Side-chain substitutions in a nanobody against UPF0102 protein XPR_3720

The target is UPF0102 protein XPR_3720 from Xanthomonas arboricola pv. pruni.

Target sequence: MPAARQQRGAAVEAAARALLEQAGLRLVVGNANYRGGELDLVMRDGQALVFVEVRYRRDNRFGGGAASVDARKRRKLVLAAQLFLAHHPALATLPCRFDVVEASGEPPVLNWIRDAFRADDC

Starting nanobody, numbered sequentially along the chain: QVQLQESGGGLVQAGGSLRLTCALSERTFSRDDLGWFRQPPGKEREFVASLQNDDGKTHYTDSVKGRFTISRDNAENTLYLQMNSLKTEDTAVYYCAAIEYLDSNGQTARVYWGQGTQVTVSS

All structures and effects on binding described here are computed estimates, and none has been measured.

The first design makes the substitutions Asp33→Ile/Ile99→Phe/Gln107→Leu, and predicted binding is much stronger. In CDR1, Ile33 gives up the aspartate's hydrogen bond to target Gln22 but still rests against it. In CDR3, Phe99 lies on target Ala15 and Ala18, whose small side chains leave room for a ring on the helix surface. Leu107 loses a hydrogen bond to target Asn111, keeps the backbone bond to target Trp112, and adds side-chain contact with Trp112 and nearby Arg114. Burying more nonpolar surface probably outweighs the lost bonds, although the credit cannot be divided. This design becomes the current lead.

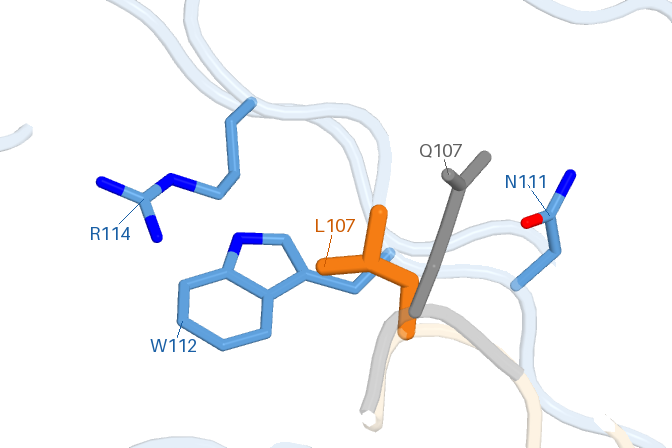
Gln107→Leu beside target Asn111, Trp112 and Arg114, with the old side chain in gray, the new one in orange and target residues in blue. In every panel, a dashed line is a polar contact in that particular model; the discussion ignores those that don't recur across predictions.

Leu51→Phe/Tyr101→Ile/Leu107→Phe is predicted to be neutral. Position 51, in CDR2, only grazes target Gln22 with either side chain. Ile101 loses most of the tyrosine's contact with target Leu19, while Phe107 meets the same target residues as leucine. The larger ring brings no evident advantage, and the current lead stands.

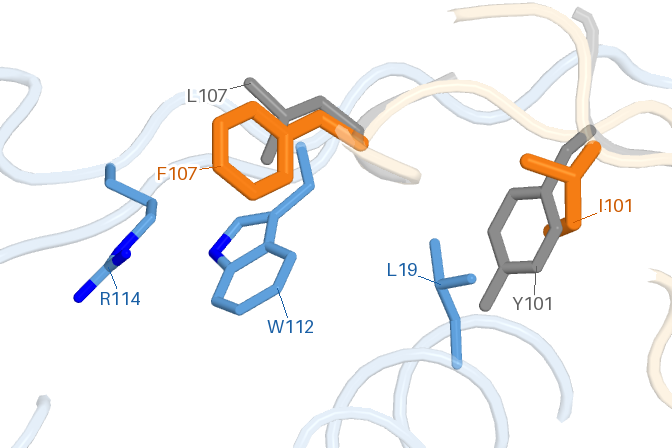
Leu107→Phe and Tyr101→Ile with target Leu19, Trp112 and Arg114.

With Lys57→Ser/Leu102→Met/Leu107→Tyr, predicted affinity falls. Met102 retains leucine's contact with target Val109, and Tyr107 even adds a hydrogen bond to target Arg114. However, the short Ser57 in CDR2 loses the lysine's faint contact with target Gln22. Binder Phe47 also leaves target Arg17 and Ala18, and binder His59 loses its bond to the backbone of target Glu21. A looser hold on the helix may cost more than the new bond supplies, and the substitutions are discarded.

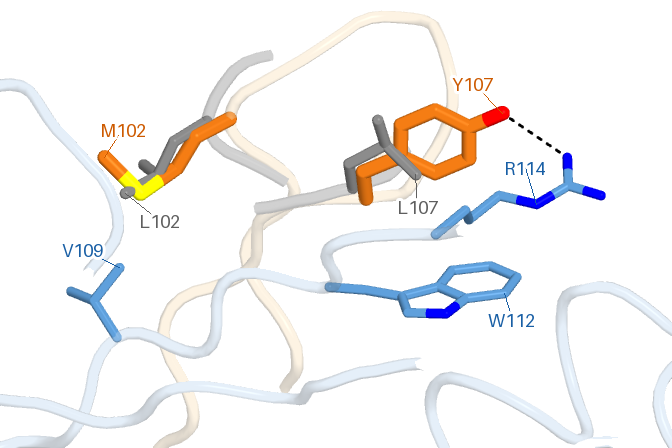
Leu107→Tyr and Leu102→Met with target Val109, Trp112 and Arg114.

Leu102→Tyr/Arg110→Lys/Tyr112→Arg is expected to reduce affinity sharply. In the current lead, these CDR3 residues cover target Pro107 and Val109, where a loop runs into a strand. The variant has no reliable modelled pose, so its contacts cannot be read. Lysine preserves the charge at binder position 110, but it lacks the flat guanidinium group, and Arg112 puts a charge where a ring lay against proline. Any of the three substitutions could be responsible.

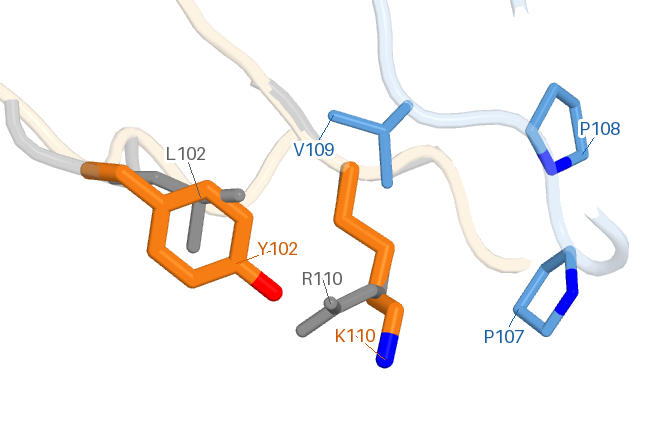
Arg110→Lys and Leu102→Tyr near target Pro107, Pro108 and Val109.

The predicted effect of Leu102→Phe/Ala109→Ser is strongly negative, and again the binder cannot be placed with confidence. Leu102 normally touches target Val109, while the backbone of binder Ala109 bonds to target Leu110. A ring may fit poorly at the first site, or a hydroxyl may be unwelcome at the second, close to the greasy target Leu19. Neither substitution is kept.

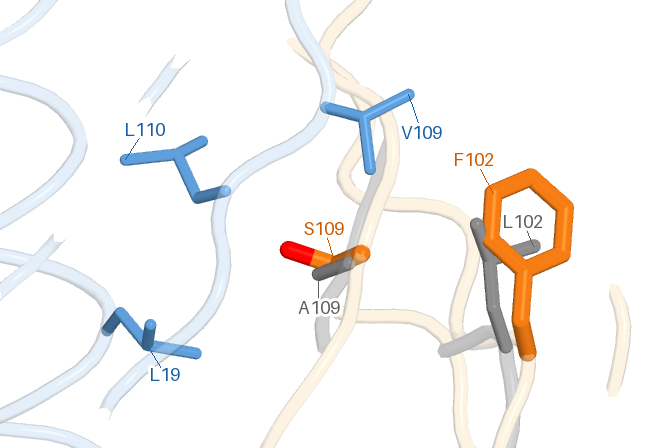
Ala109→Ser and Leu102→Phe near target Leu19, Val109 and Leu110.

For Lys57→Arg/Ala109→Val, predicted binding is stronger. Where lysine only brushed target Gln22, Arg57 forms a hydrogen bond to its backbone. Carbonyls at the end of a helix often lack partners, which makes them good acceptors for arginine. Binder Val109 preserves the backbone bond to target Leu110 and reaches target Leu19 with its extra methyl groups. Valine also favors the extended shape needed to pair with a strand. Both substitutions plausibly contribute, and this design becomes the current lead.

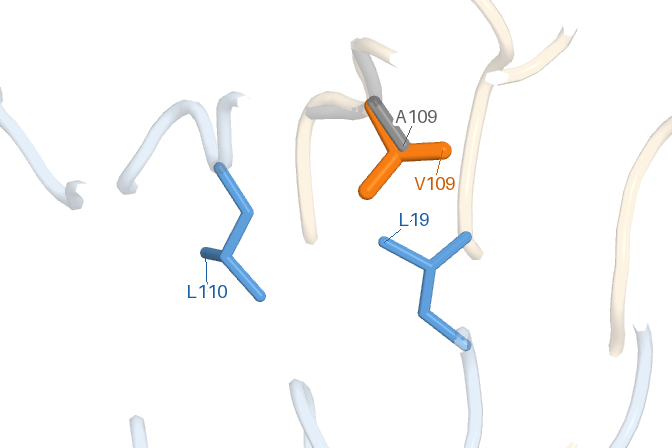
Ala109→Val with target Leu19 and Leu110.

Tyr101→Pro/Val109→Ala is predicted to be highly deleterious. The substitutions remove two binder side chains that lie against target Leu19, and no dependable pose emerges. Alanine at 109 served in earlier designs, so its return is unlikely to be the whole explanation. Proline, which restricts the backbone and has no amide hydrogen, may also distort CDR3. The current lead is retained.

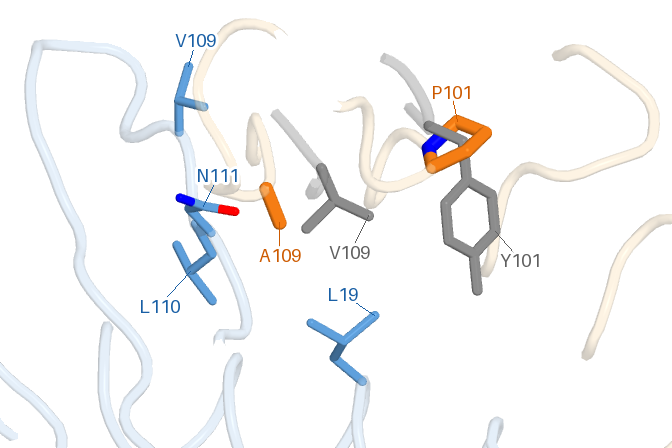
Val109→Ala and Tyr101→Pro, laid onto the earlier pose, with target Leu19, Val109, Leu110 and Asn111.

Predicted affinity drops steeply with Leu102→Ile/Arg110→Asp. The original residues both touch target Val109, and Arg110 also lies along target Pro107. Aspartate reverses the charge and is probably too short to cover this nonpolar patch, while isoleucine moves the side-chain branch closer to the backbone. The pose is too uncertain to show which matters more, and the pair is dropped.

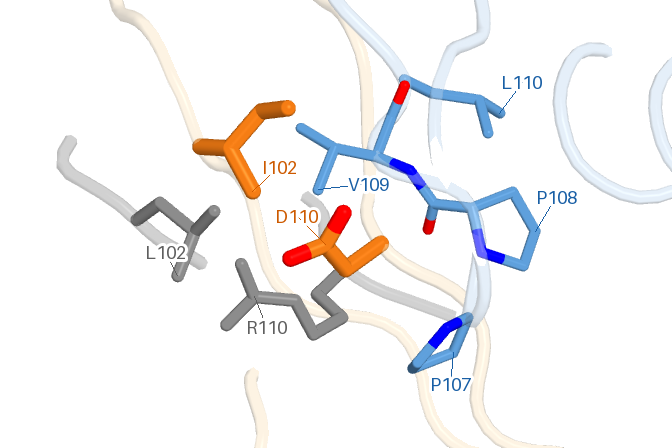
Arg110→Asp and Leu102→Ile, laid onto the earlier pose, with target Pro107, Pro108, Val109 and Leu110.

Ile33→Val/Arg57→Trp gives much weaker predicted binding. In the current lead, Ile33 spans target Leu19 and Gln22, but valine, one carbon smaller, reaches only Gln22. Trp57 loses the arginine's bond to the backbone of that glutamine and hardly touches it, and binder His59 no longer rests on target Glu21. These losses cluster at the end of the helix, suggesting that this region matters. The current lead is unchanged.

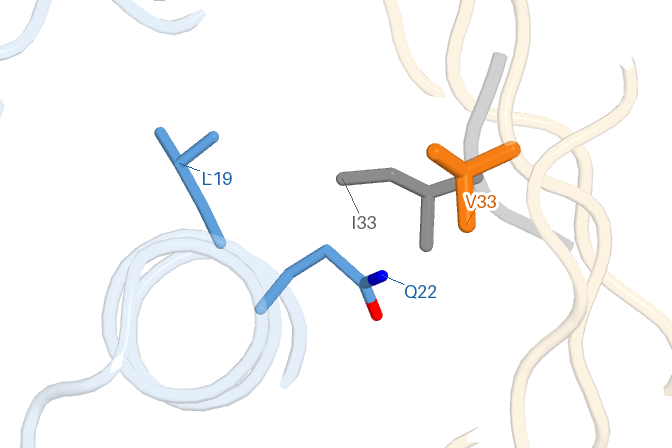
Ile33→Val with target Leu19 and Gln22.

Thr108→Ile/Arg110→Ile has a large negative predicted effect and leaves the pose unresolved. Thr108 in CDR3 hydrogen-bonds to target Asn111, which an isoleucine side chain cannot do. Ile110 is nonpolar, like the target's Pro107 and Val109, but may lack the reach that lets arginine cover both. Added hydrophobicity is evidently no general remedy, and these substitutions are set aside.

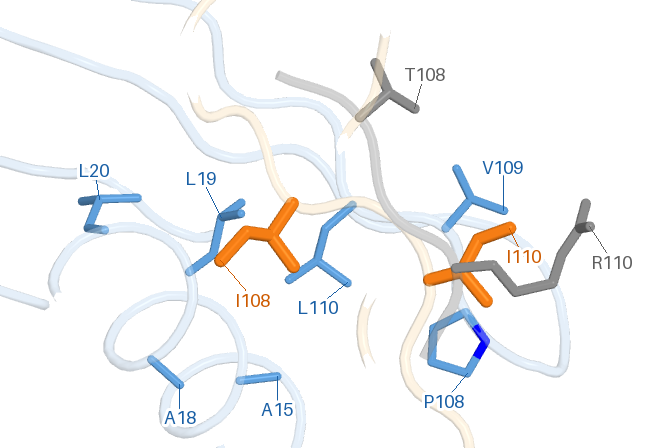
Thr108→Ile and Arg110→Ile, laid onto the earlier pose, with target residues including Leu19, Pro108, Val109 and Leu110.

Gly106→Val/Val109→Ala is expected to reduce affinity greatly. The binder adopts a different pose, in which the backbone of Val106 bonds to target Gln82 and Ala109 has no lasting contact. Gly106 had only skimmed target Leu19 and Trp112, so its value may lie in allowing a CDR3 bend that valine resists. The simultaneous loss of binder Val109 prevents a firm assignment, and the design is not pursued.

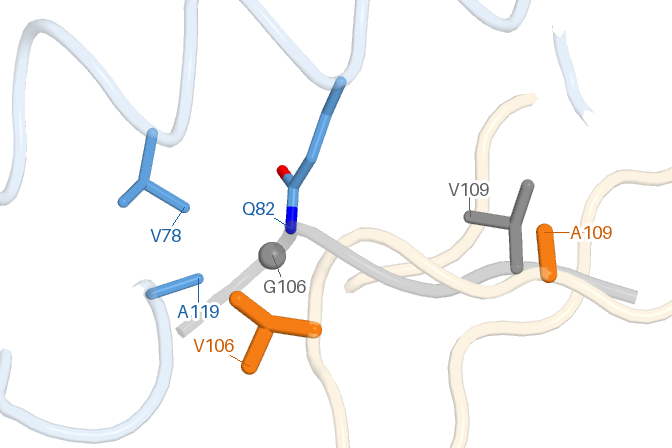
Gly106→Val and Val109→Ala, with the old binder laid onto the new pose beside target Val78, Gln82 and Ala119.

Phe29→Ser/Gln52→Arg is predicted to be beneficial. Position 29 in CDR1 makes no consistent target contact before or after, and position 52 in CDR2 remains at the fringe of target Gln22. Binder Val111 actually loses its contact with target Ala15. The contacts therefore do not explain the gain, but both substitutions are carried forward in what is now the current lead.

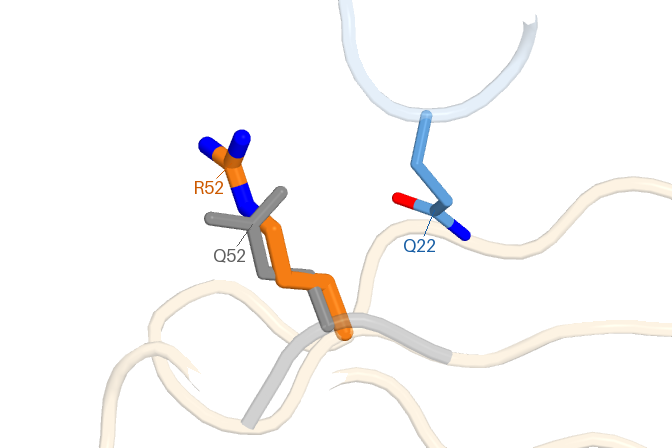
Gln52→Arg beside target Gln22.

With Arg52→Leu/Phe99→Met, predicted affinity is essentially unchanged. Leu52 is as peripheral as arginine, while Met99 covers the same target Ala15, Ala18 and Leu19 as phenylalanine. Binder Val111 regains contact with Ala15. Position 99 thus seems to need nonpolar bulk more than an aromatic ring, and a positive charge at 52 appears dispensable. The current lead stays in place.

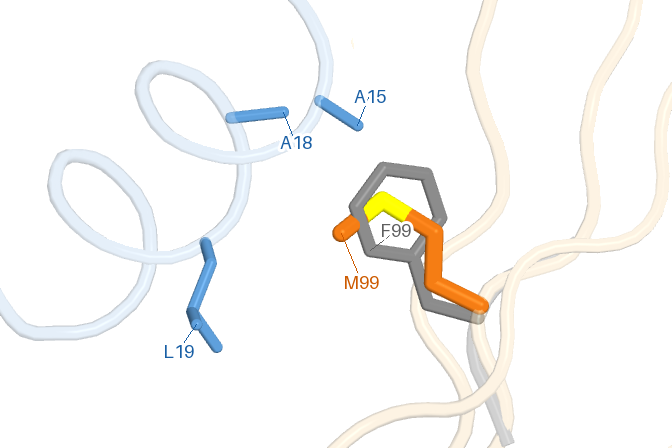
Phe99→Met with target Ala15, Ala18 and Leu19.

Leu51→Phe/Tyr112→Phe makes little difference to predicted binding. Phe51 once more has only marginal contact with target Gln22. Binder Phe112 sits on target Pro107 just as tyrosine does, suggesting that the ring supplies the contact and the hydroxyl adds little. Neither substitution is adopted.

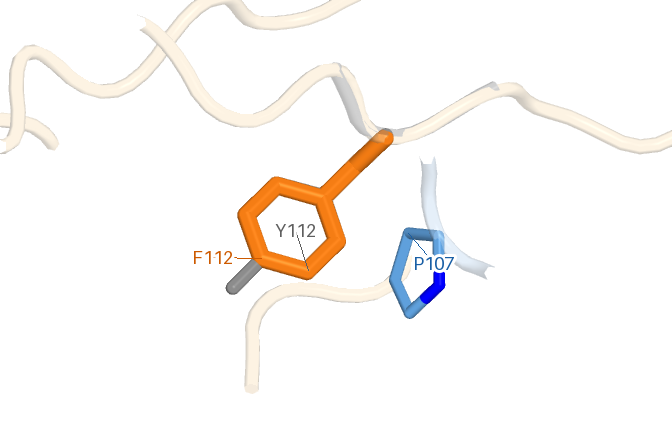
Tyr112→Phe beside target Pro107.

Phe99→Tyr/Tyr101→Pro is predicted to be deleterious. Tyr99 gains a hydrogen bond to the backbone of target Ala15 but loses contact with Ala18. Pro101 leaves target Leu19, as does binder Ile33, and binder Phe47 loses target Arg17. The new bond and a closer contact between binder Arg52 and target Gln22 apparently fail to repay this lost packing, so the current lead is kept. The pose survives with Pro101 here, which suggests that its earlier failure depended partly on the accompanying Ala109.

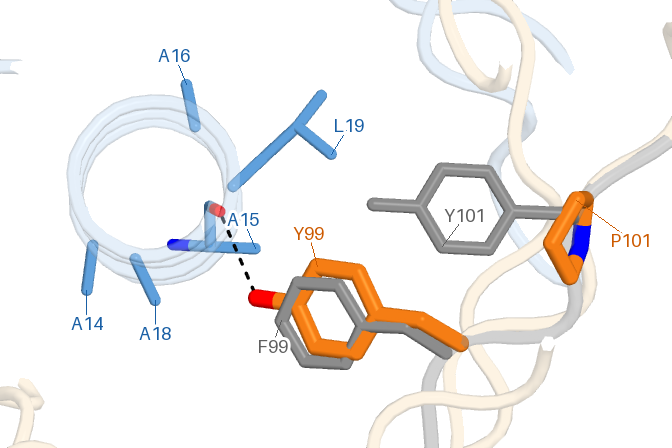
Phe99→Tyr and Tyr101→Pro with target Ala14, Ala15, Ala16, Ala18 and Leu19.

Ile33→Leu/Arg110→Ser is expected to weaken binding considerably. Leu33, like valine before it, keeps target Gln22 but misses Leu19, so shape seems to matter as well as size. Ser110 loses the arginine's packing on target Pro107 and Val109, retaining only slight contact with Pro108 and Val109. Renewed contact between binder Val111 and target Ala15 does not appear to compensate.

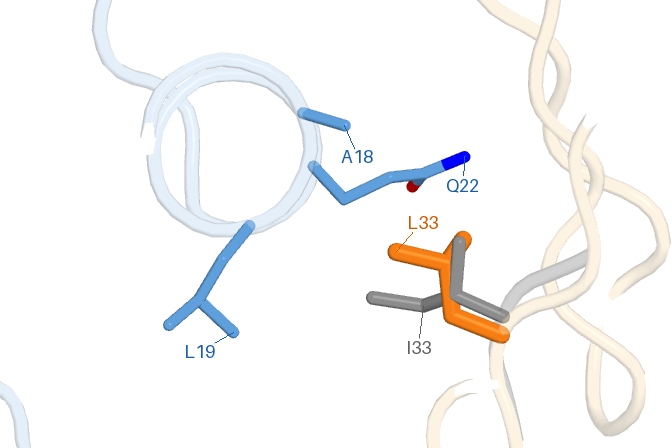
Ile33→Leu with target Ala18, Leu19 and Gln22.

The best design overall is the lead established by Phe29→Ser/Gln52→Arg, which also carries Asp33→Ile/Lys57→Arg/Ile99→Phe/Gln107→Leu/Ala109→Val. Its interface is modelled with confidence, and its predicted binding is much stronger than that of the starting nanobody.

Final sequence: QVQLQESGGGLVQAGGSLRLTCALSERTSSRDILGWFRQPPGKEREFVASLRNDDGRTHYTDSVKGRFTISRDNAENTLYLQMNSLKTEDTAVYYCAAFEYLDSNGLTVRVYWGQGTQVTVSS

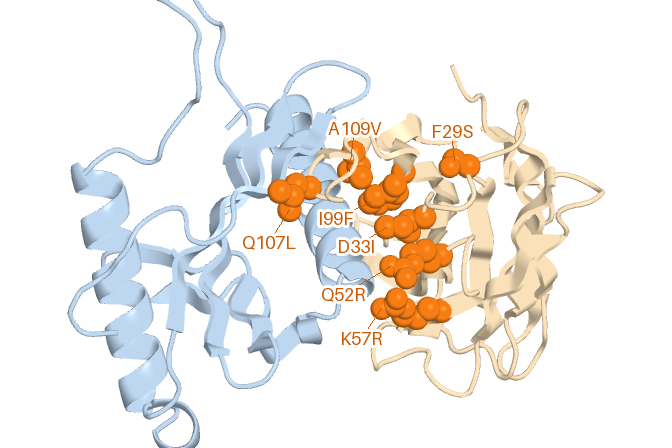
The final complex, with the target in pale blue, the binder in pale orange and side chains that differ from the start as orange spheres.

On this target, the predictions favor nonpolar cover for the helix face formed by Ala15, Ala18 and Leu19. The binder supplies it through Ile33, a large hydrophobic residue at 99 (phenylalanine or methionine), Tyr101 and Val109, with framework Phe37 and Phe47 alongside. At the end of the helix, target Glu21 and Gln22 suit hydrogen-bonding partners, provided by binder Ser50, Arg57 and His59.

Along the neighboring target strand, the favored arrangement pairs the backbone of binder residues 107, 109 and 111 with target Trp112, Leu110 and Pro108. Leucine or phenylalanine at binder position 107 covers target Trp112 and Arg114, and binder Thr108 bonds to target Asn111. Binder Leu102, the long Arg110 and an aromatic ring at 112 cover the patch formed by target Pro107 and Val109.

The predictions argue against replacing binder Leu102 or Arg110, trimming or reshaping Ile33, putting proline at 101 and adding bulk at Gly106, although each of these was tested only alongside other substitutions. They also caution against accepting a new hydrogen bond at the cost of established packing on the helix.